# Mutating a minibinder against Salmonella phage protein gp14

The target is protein gp14 from a Salmonella phage.

Target sequence: MITFTPTRNIDLIEMVGNHPDIIAGSNNGDGYDYKPECRYFEVNVHGQFGGIVYYNEIQPMTFDCHAMYLPEIRGFSKEIGLAFWRYILTNTTVQCVTSFAARKFADGQMYCAMIGLKRVGTIKKYFKGVDDVTFYAATREELTELLNNGR

Starting binder sequence: MRRRRFRWFLRLSPRDRRVFFRLYLVLRAVFRRVLGGRDVPPEIYRELFAVFRRQLRRGRSRRELYRVAEEFAREVVRRLRR

Here is the predicted structure of the unmutated complex.
Amino acid sequence: MITFTPTRNIDLIEMVGNHPDIIAGSNNGDGYDYKPECRYFEVNVHGQFGGIVYYNEIQPMTFDCHAMYLPEIRGFSKEIGLAFWRYILTNTTVQCVTSFAARKFADGQMYCAMIGLKRVGTIKKYFKGVDDVTFYAATREELTELLNNGR
Amino acid sequence: MRRRRFRWFLRLSPRDRRVFFRLYLVLRAVFRRVLGGRDVPPEIYRELFAVFRRQLRRGRSRRELYRVAEEFAREVVRRLRR
């Protein structure tokens, strides 16, 4: 059972985002700061706390989505991502989702593809004028088709 | 929003962050079981952090830190069930 619970627990969010096993993979070595414009969700996998998923509505009905998974649940990451798409398609008016991963982090790029996002392109020096970032997106219709095919 | 609120956790080494976060999750699981799924109030996990830092300065092992956290969780449960 994978569940998503909204949270405003800033300390939990920042403890997860500054966990050493997440900083190294998700934030390019930087600490994570809570952002009040984001909506955050606790992820639970079979009763175990697994991390945080979150999004920012960067344009009307366009959600920029990210995940911070603890190592213990990363074997479920595809299932969690697909379940989160079902959750936001059911509970919001989202029309487009985006995400991104630093070009140097192959695992993050693979994950975006694994959960049905399509590579849009790479923007050079996007992080702090140093790191190239690959961007991904999918429409509501594309995610709906993906989830229906998994039936 | 200012990052200064979170600086106490960032002062911990990466190893100590893993340990403290694990203790926090144990306390949180106890709270959810006892208090119907409600989160740990900030004052309670700030107390845990203060205890944790004191025990670290004393050179306590991980095993000892777990025992301290278990005693802390039992005491908190007793306090809140009154």
């Amino acid at each position: 059972m994978i569940t998503f619970t909204p949270t405003r627990n800033i300390d939990l969010i920042e403890m997860v985002g500054n966990h050493p096993d997440i900083i190294a993979g998700s934030n390019n070595g930087d600490g994570y700061d809570y952002k009040p414009e984001c909506r955050y969700f606790e992820v639970n996998v079979h009763g175990q706390f697994g991390g945080i998923v979150y999004y920012n509505e960067i344009q009307p009905m366009t959600f920029d989505c990210h995940a911070m998974y603890l190592p213990e649940i990363r074997g479920f990451s595809k299932e969690i991502g697909l379940a989160f798409w079902r959750y936001i398609l059911t509970n919001t008016t989202v029309q487009c989702v985006t995400s991104f991963a630093a070009r140097k982090f192959a695992d993050g790029q693979m994950y975006c593809a694994m959960i049905g996002l399509k590579r849009v392109g790479t923007i050079k020096k996007y992080f702090k004028g140093v790191d190239d970032v690959t961007f991904y997106a999918a429409t509501r219709e594309e995610l709906t088709e993906l989830l229906n095919n998994g039936r | 929003m200012r990052r200064r609120r979170f600086r106490w956790f960032l002062r911990l080494s990466p190893r100590d962050r893993r340990v403290f976060f694990r203790l926090y999750l144990v306390l949180r699981a106890v709270f959810r079981r006892v208090l119907g799924g409600r989160d740990v109030p900030p004052e309670i996990y700030r107390e845990l952090f203060a205890v944790f830092r004191r025990q670290l300065r004393r050179g306590r092992s991980r095993r000892e830190l777990y025992r301290v956290a278990e005693e802390f969780a039992r005491e908190v449960v007793r306090r809140l069930r009154r």

All structures and binding effects here are computed rather than measured.

## Step 1: F6H+R32K

After F6H+R32K, the binder likely binds tighter. In the binder's opening loop, H6 keeps the phenylalanine's contact with target E14 and adds D11. On helix 1, K32 loses the arginine's salt bridge to target E42, while binder Y45 loses its hydrogen bond to target D11. A polar ring may suit the acidic patch, but neither mutation is isolated here. This design becomes the running best.

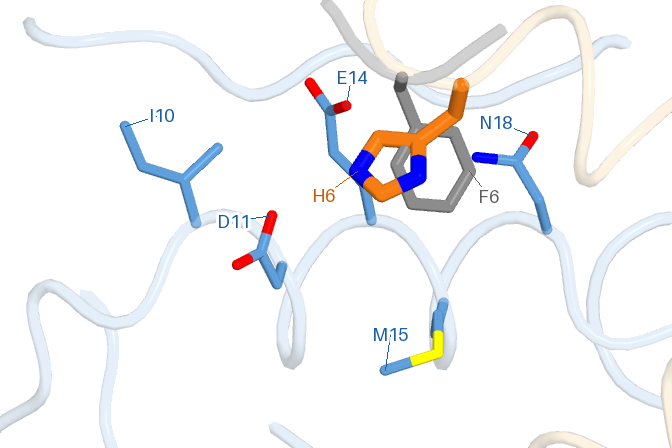
F6H beside target D11 and E14, with the old side chain gray, the new one orange and target residues blue. Each close-up shows one of several predicted models, with close polar atoms joined by dashes; the description keeps to bonds found in a majority of the models.

## Step 2: F9T+P14M

Once F9T+P14M is introduced, the predicted interaction stays about the same. Loop residue F9 lies against target M15 and N18, whereas the smaller threonine only grazes N18. On helix 1, M14 meets target P20 just as proline does. Binder R5 gains a salt bridge to target D33, perhaps offsetting the losses. Neither mutation is kept.

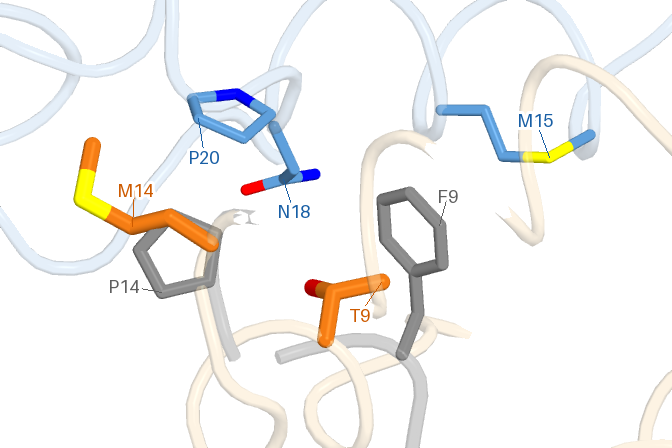
F9T+P14M near target M15, N18 and P20.

## Step 3: H6Y

Given H6Y, the model expects essentially unaltered binding. Tyrosine reaches farther than histidine, touching target N18 and Y32 and hydrogen bonding to D33. However, binder F20, F21 and Y24 each lose a contact, so gains in the loop may be paid for along the helix. H6 stays.

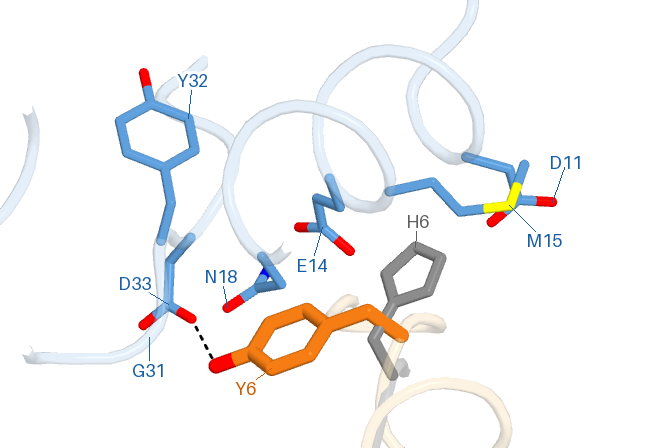
H6Y among target E14, N18, Y32 and D33.

## Step 4: H6F

After H6F, the binder likely binds as before. The restored phenylalanine rests on target D11 and M15 instead of D11 and E14. This reversal cautions against crediting histidine alone for step 1. The running best is unchanged.

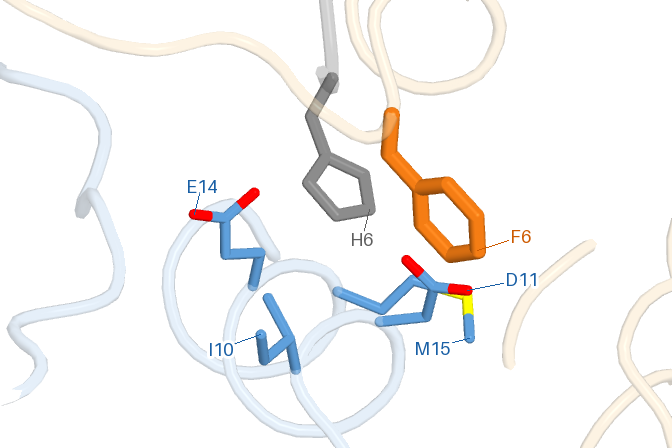
H6F beside target D11, E14 and M15.

## Step 5: H6F+F9D+R22E+D39E

With H6F+F9D+R22E+D39E in place, the modelled interaction holds roughly steady. F6 still touches target D11, but D9 leaves target M15 and N18, E22 gives up helix 1's salt bridge to target E72, and loop residue E39 loses a hydrogen bond to target N9. The binder shifts and its R2 pairs with target E14, which may compensate. None of the mutations is retained.

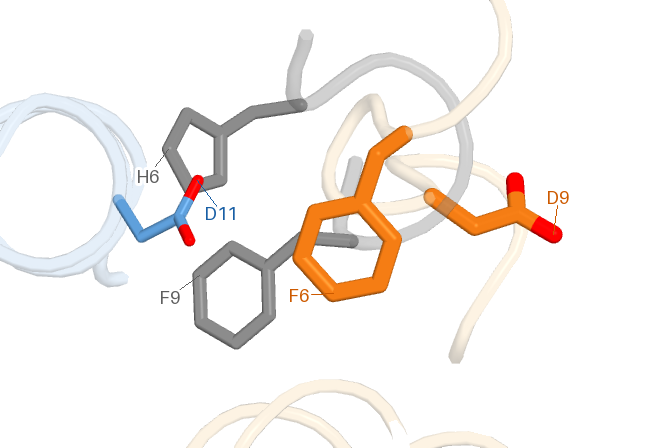
H6F and F9D with target D11, the old binder superimposed on the new pose.

## Step 6: R17I+F21Y+Y24V+R28H

Given R17I+F21Y+Y24V+R28H, the model expects greatly diminished binding and cannot place the binder reliably. All four positions lie on helix 1. In the running best, F21 nestles among target L12, M15, V16, H19, F49 and L70, a largely hydrophobic pocket where an added hydroxyl could be costly. R17 hydrogen bonds to the backbone of target N18, Y24 to target N9, and R28 pairs with target E42. No single mutation can be blamed, and all are dropped.

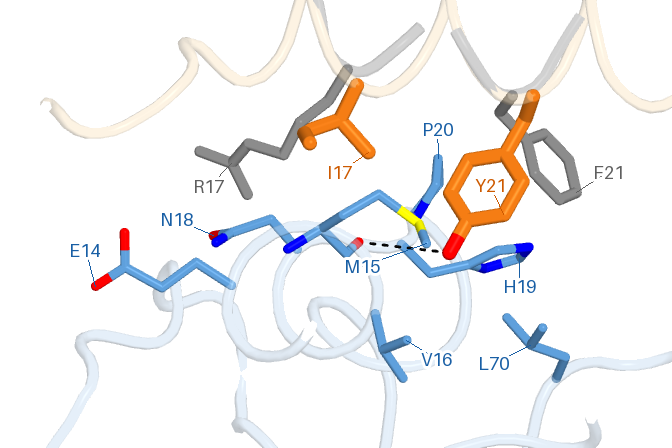
F21Y and R17I near target M15, H19 and P20, the old binder superimposed on the new pose.

## Step 7: F9K+Y24I

After F9K+Y24I, the binder likely binds far more loosely, again with no dependable placement. Isoleucine lacks the hydroxyl that Y24 offers target N9 and the ring it lays against L12 and M15. Since earlier combinations tolerate losing F9, suspicion falls on Y24I, although lysine could do its own harm. The running best stands.

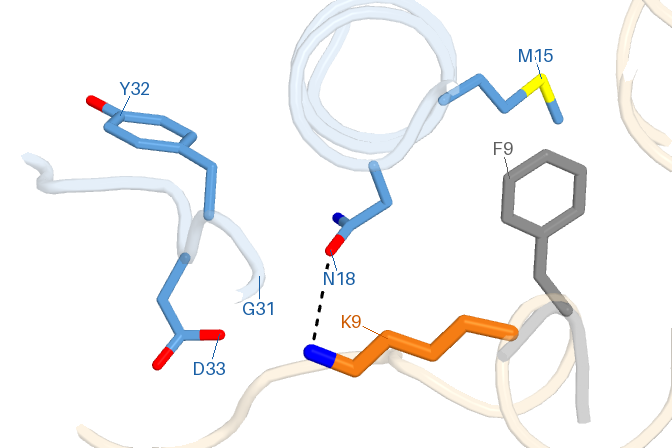
F9K near target M15, N18 and D33.

## Step 8: R22Q

Once R22Q is introduced, the predicted interaction weakens. Arginine forms a salt bridge with target E72, which neutral glutamine merely brushes. Losing that pairing is a plausible cause, yet step 5 tolerates glutamate here in a shifted pose, so its value seems to depend on context. R22 stays.

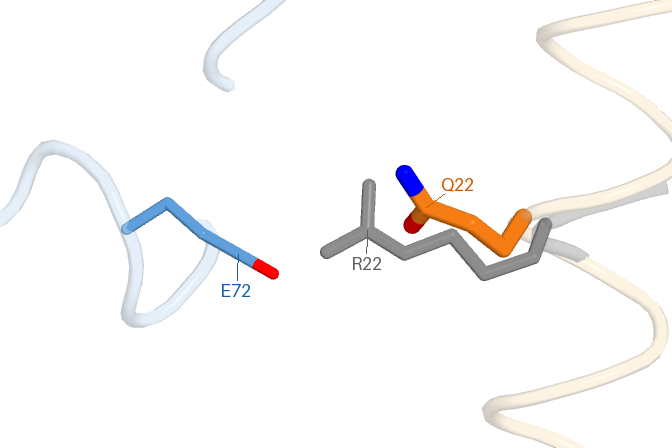
R22Q opposite target E72.

## Step 9: R28L

Given R28L, the model expects improved binding. Leucine trades the salt bridge to target E42 for contact with L12 and F49, part of the hydrophobic surface around binder F21. Meanwhile binder K32 takes over the pairing with E42. The design apparently gains nonpolar packing without leaving that charge unpartnered, and it becomes the running best.

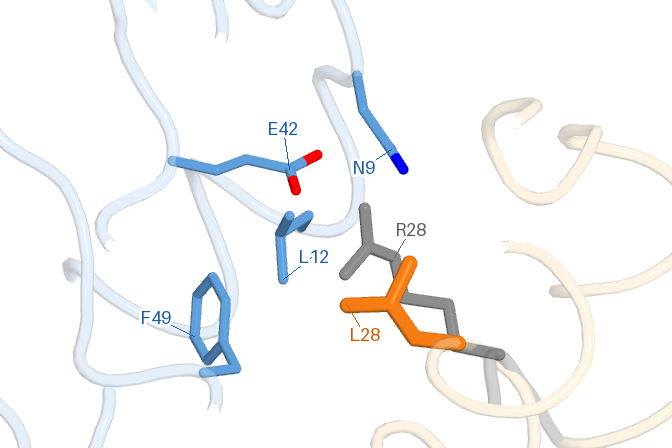
R28L among target L12, E42 and F49.

## Step 10: H6M+A29V

After H6M+A29V, the binder likely binds much more loosely. H6 has no lasting target contact in this background, while methionine touches target D11, E14 and M15. Position 29, on helix 1, has no regular partner with either side chain. These contacts do not explain the loss, and the pair is discarded.

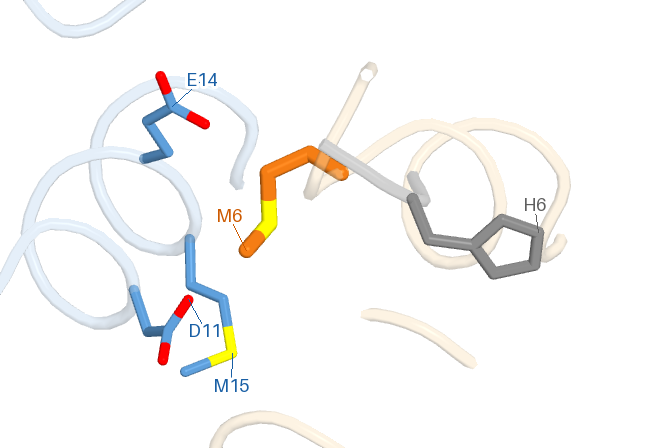
H6M beside target D11, E14 and M15, the old binder superimposed on the new pose.

## Step 11: P14A+D39Q

Once P14A+D39Q is introduced, the computed interaction weakens sharply. A14 still meets target P20, and Q39 still meets target N9 while removing a negative charge near target E42. Nothing in those contacts accounts for the drop. P14 and D39 stay.

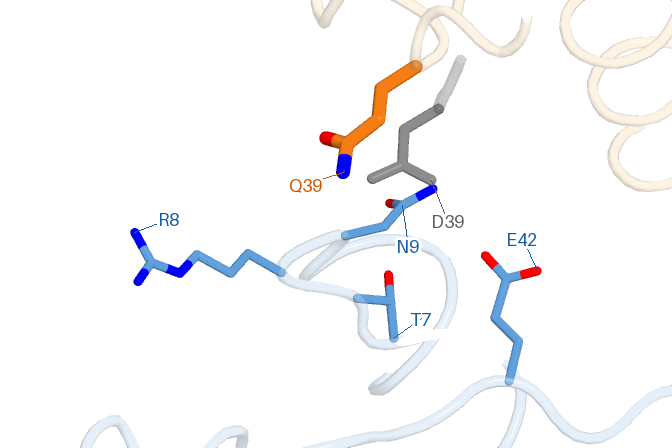
D39Q near target N9 and E42.

## Step 12: F9Y+L10R+K32R+Y45A

Given F9Y+L10R+K32R+Y45A, the model expects slightly improved binding. Loop residue R10 keeps leucine's contact with target N18, adding a hydrogen bond to the Y32 backbone and a salt bridge to D33. Binder Y9 and R32 preserve their predecessors' contacts. On helix 2, A45 surrenders most of the tyrosine's packing against target D11 and M15. R10 is a tempting explanation, but it is never tested alone. All four mutations enter the running best.

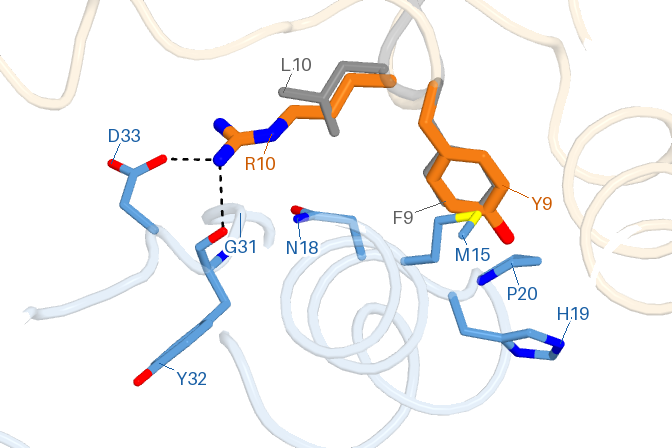
F9Y and L10R near target M15, N18, Y32 and D33.

## Step 13: R46E

After R46E, the binder likely binds much as before. Neither side chain at this helix 2 position steadily engages the target, which probably explains why reversing the charge matters little. The mutation is not kept.

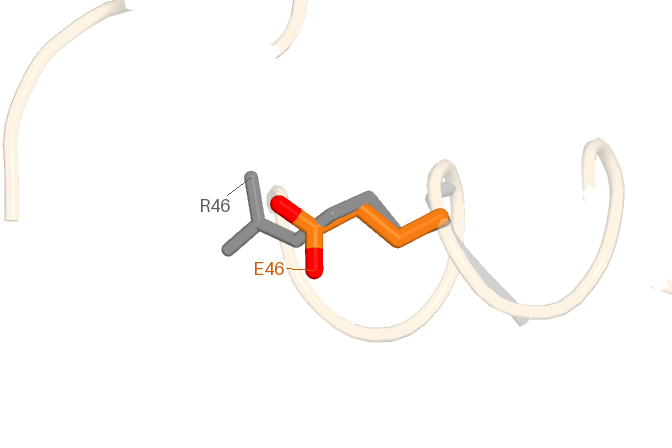
R46E, with no target residue near enough to draw.

## Step 14: H6M+A29V

Once H6M+A29V is introduced into the newer running best, the predicted interaction persists largely unaltered. H6 only skims target E14, M6 again touches D11, E14 and M15, and binder position 29 remains unengaged. The contrast with step 10 suggests that an effect depends on the surrounding sequence. The pair is left out.

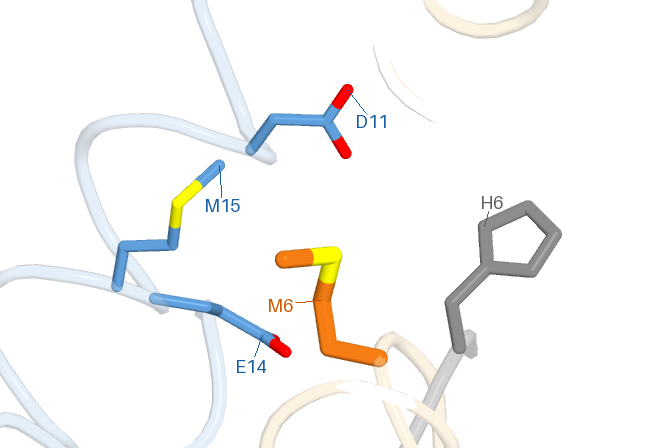
H6M beside target D11, E14 and M15.

## Step 15: V40P+P42A

Given V40P+P42A, the model expects similar binding. Loop position 40 loses a faint contact with target N9, and position 42 on helix 2 grazes target D11 either way. Both seem peripheral, and the running best stands.

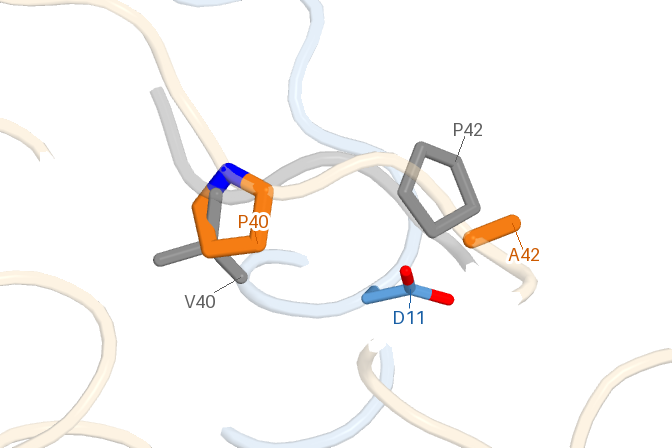
V40P+P42A near target D11.

## What gp14 wants from a binder

The overall best design comes from step 12 and is predicted to bind far better than the start. It carries F6H+F9Y+L10R+R28L+Y45A, with position 32 back to arginine.

Final binder sequence: MRRRRHRWYRRLSPRDRRVFFRLYLVLLAVFRRVLGGRDVPPEIARELFAVFRRQLRRGRSRRELYRVAEEFAREVVRRLRR

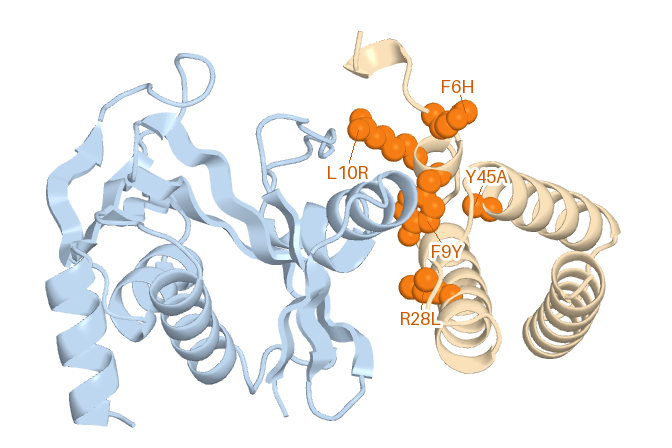
The final complex, with the target pale blue, the binder pale orange and side chains that differ from the start as orange spheres.

The predictions favor a hydrophobic face on helix 1: F21 in the pocket around target L12, M15 and F49, flanked by binder F20, L25 and Y24, which also hydrogen bonds to target N9. They prefer leucine to arginine at position 28, although its contacts do not persist in the final model.

Around this core, they favor positive side chains facing the target's acids: binder R7 and R10 at D33, R18 at D21, R22 at E72 and R32 at E42. Binder R17 adds a hydrogen bond to the backbone of target N18.

Binder positions 6, 9, 40, 42 and 46 accept some variation. The predictions argue against R22Q, P14A+D39Q and combinations that replace Y24 with a branched aliphatic residue. Extra contacts in the opening loop do not by themselves promise tighter predicted binding.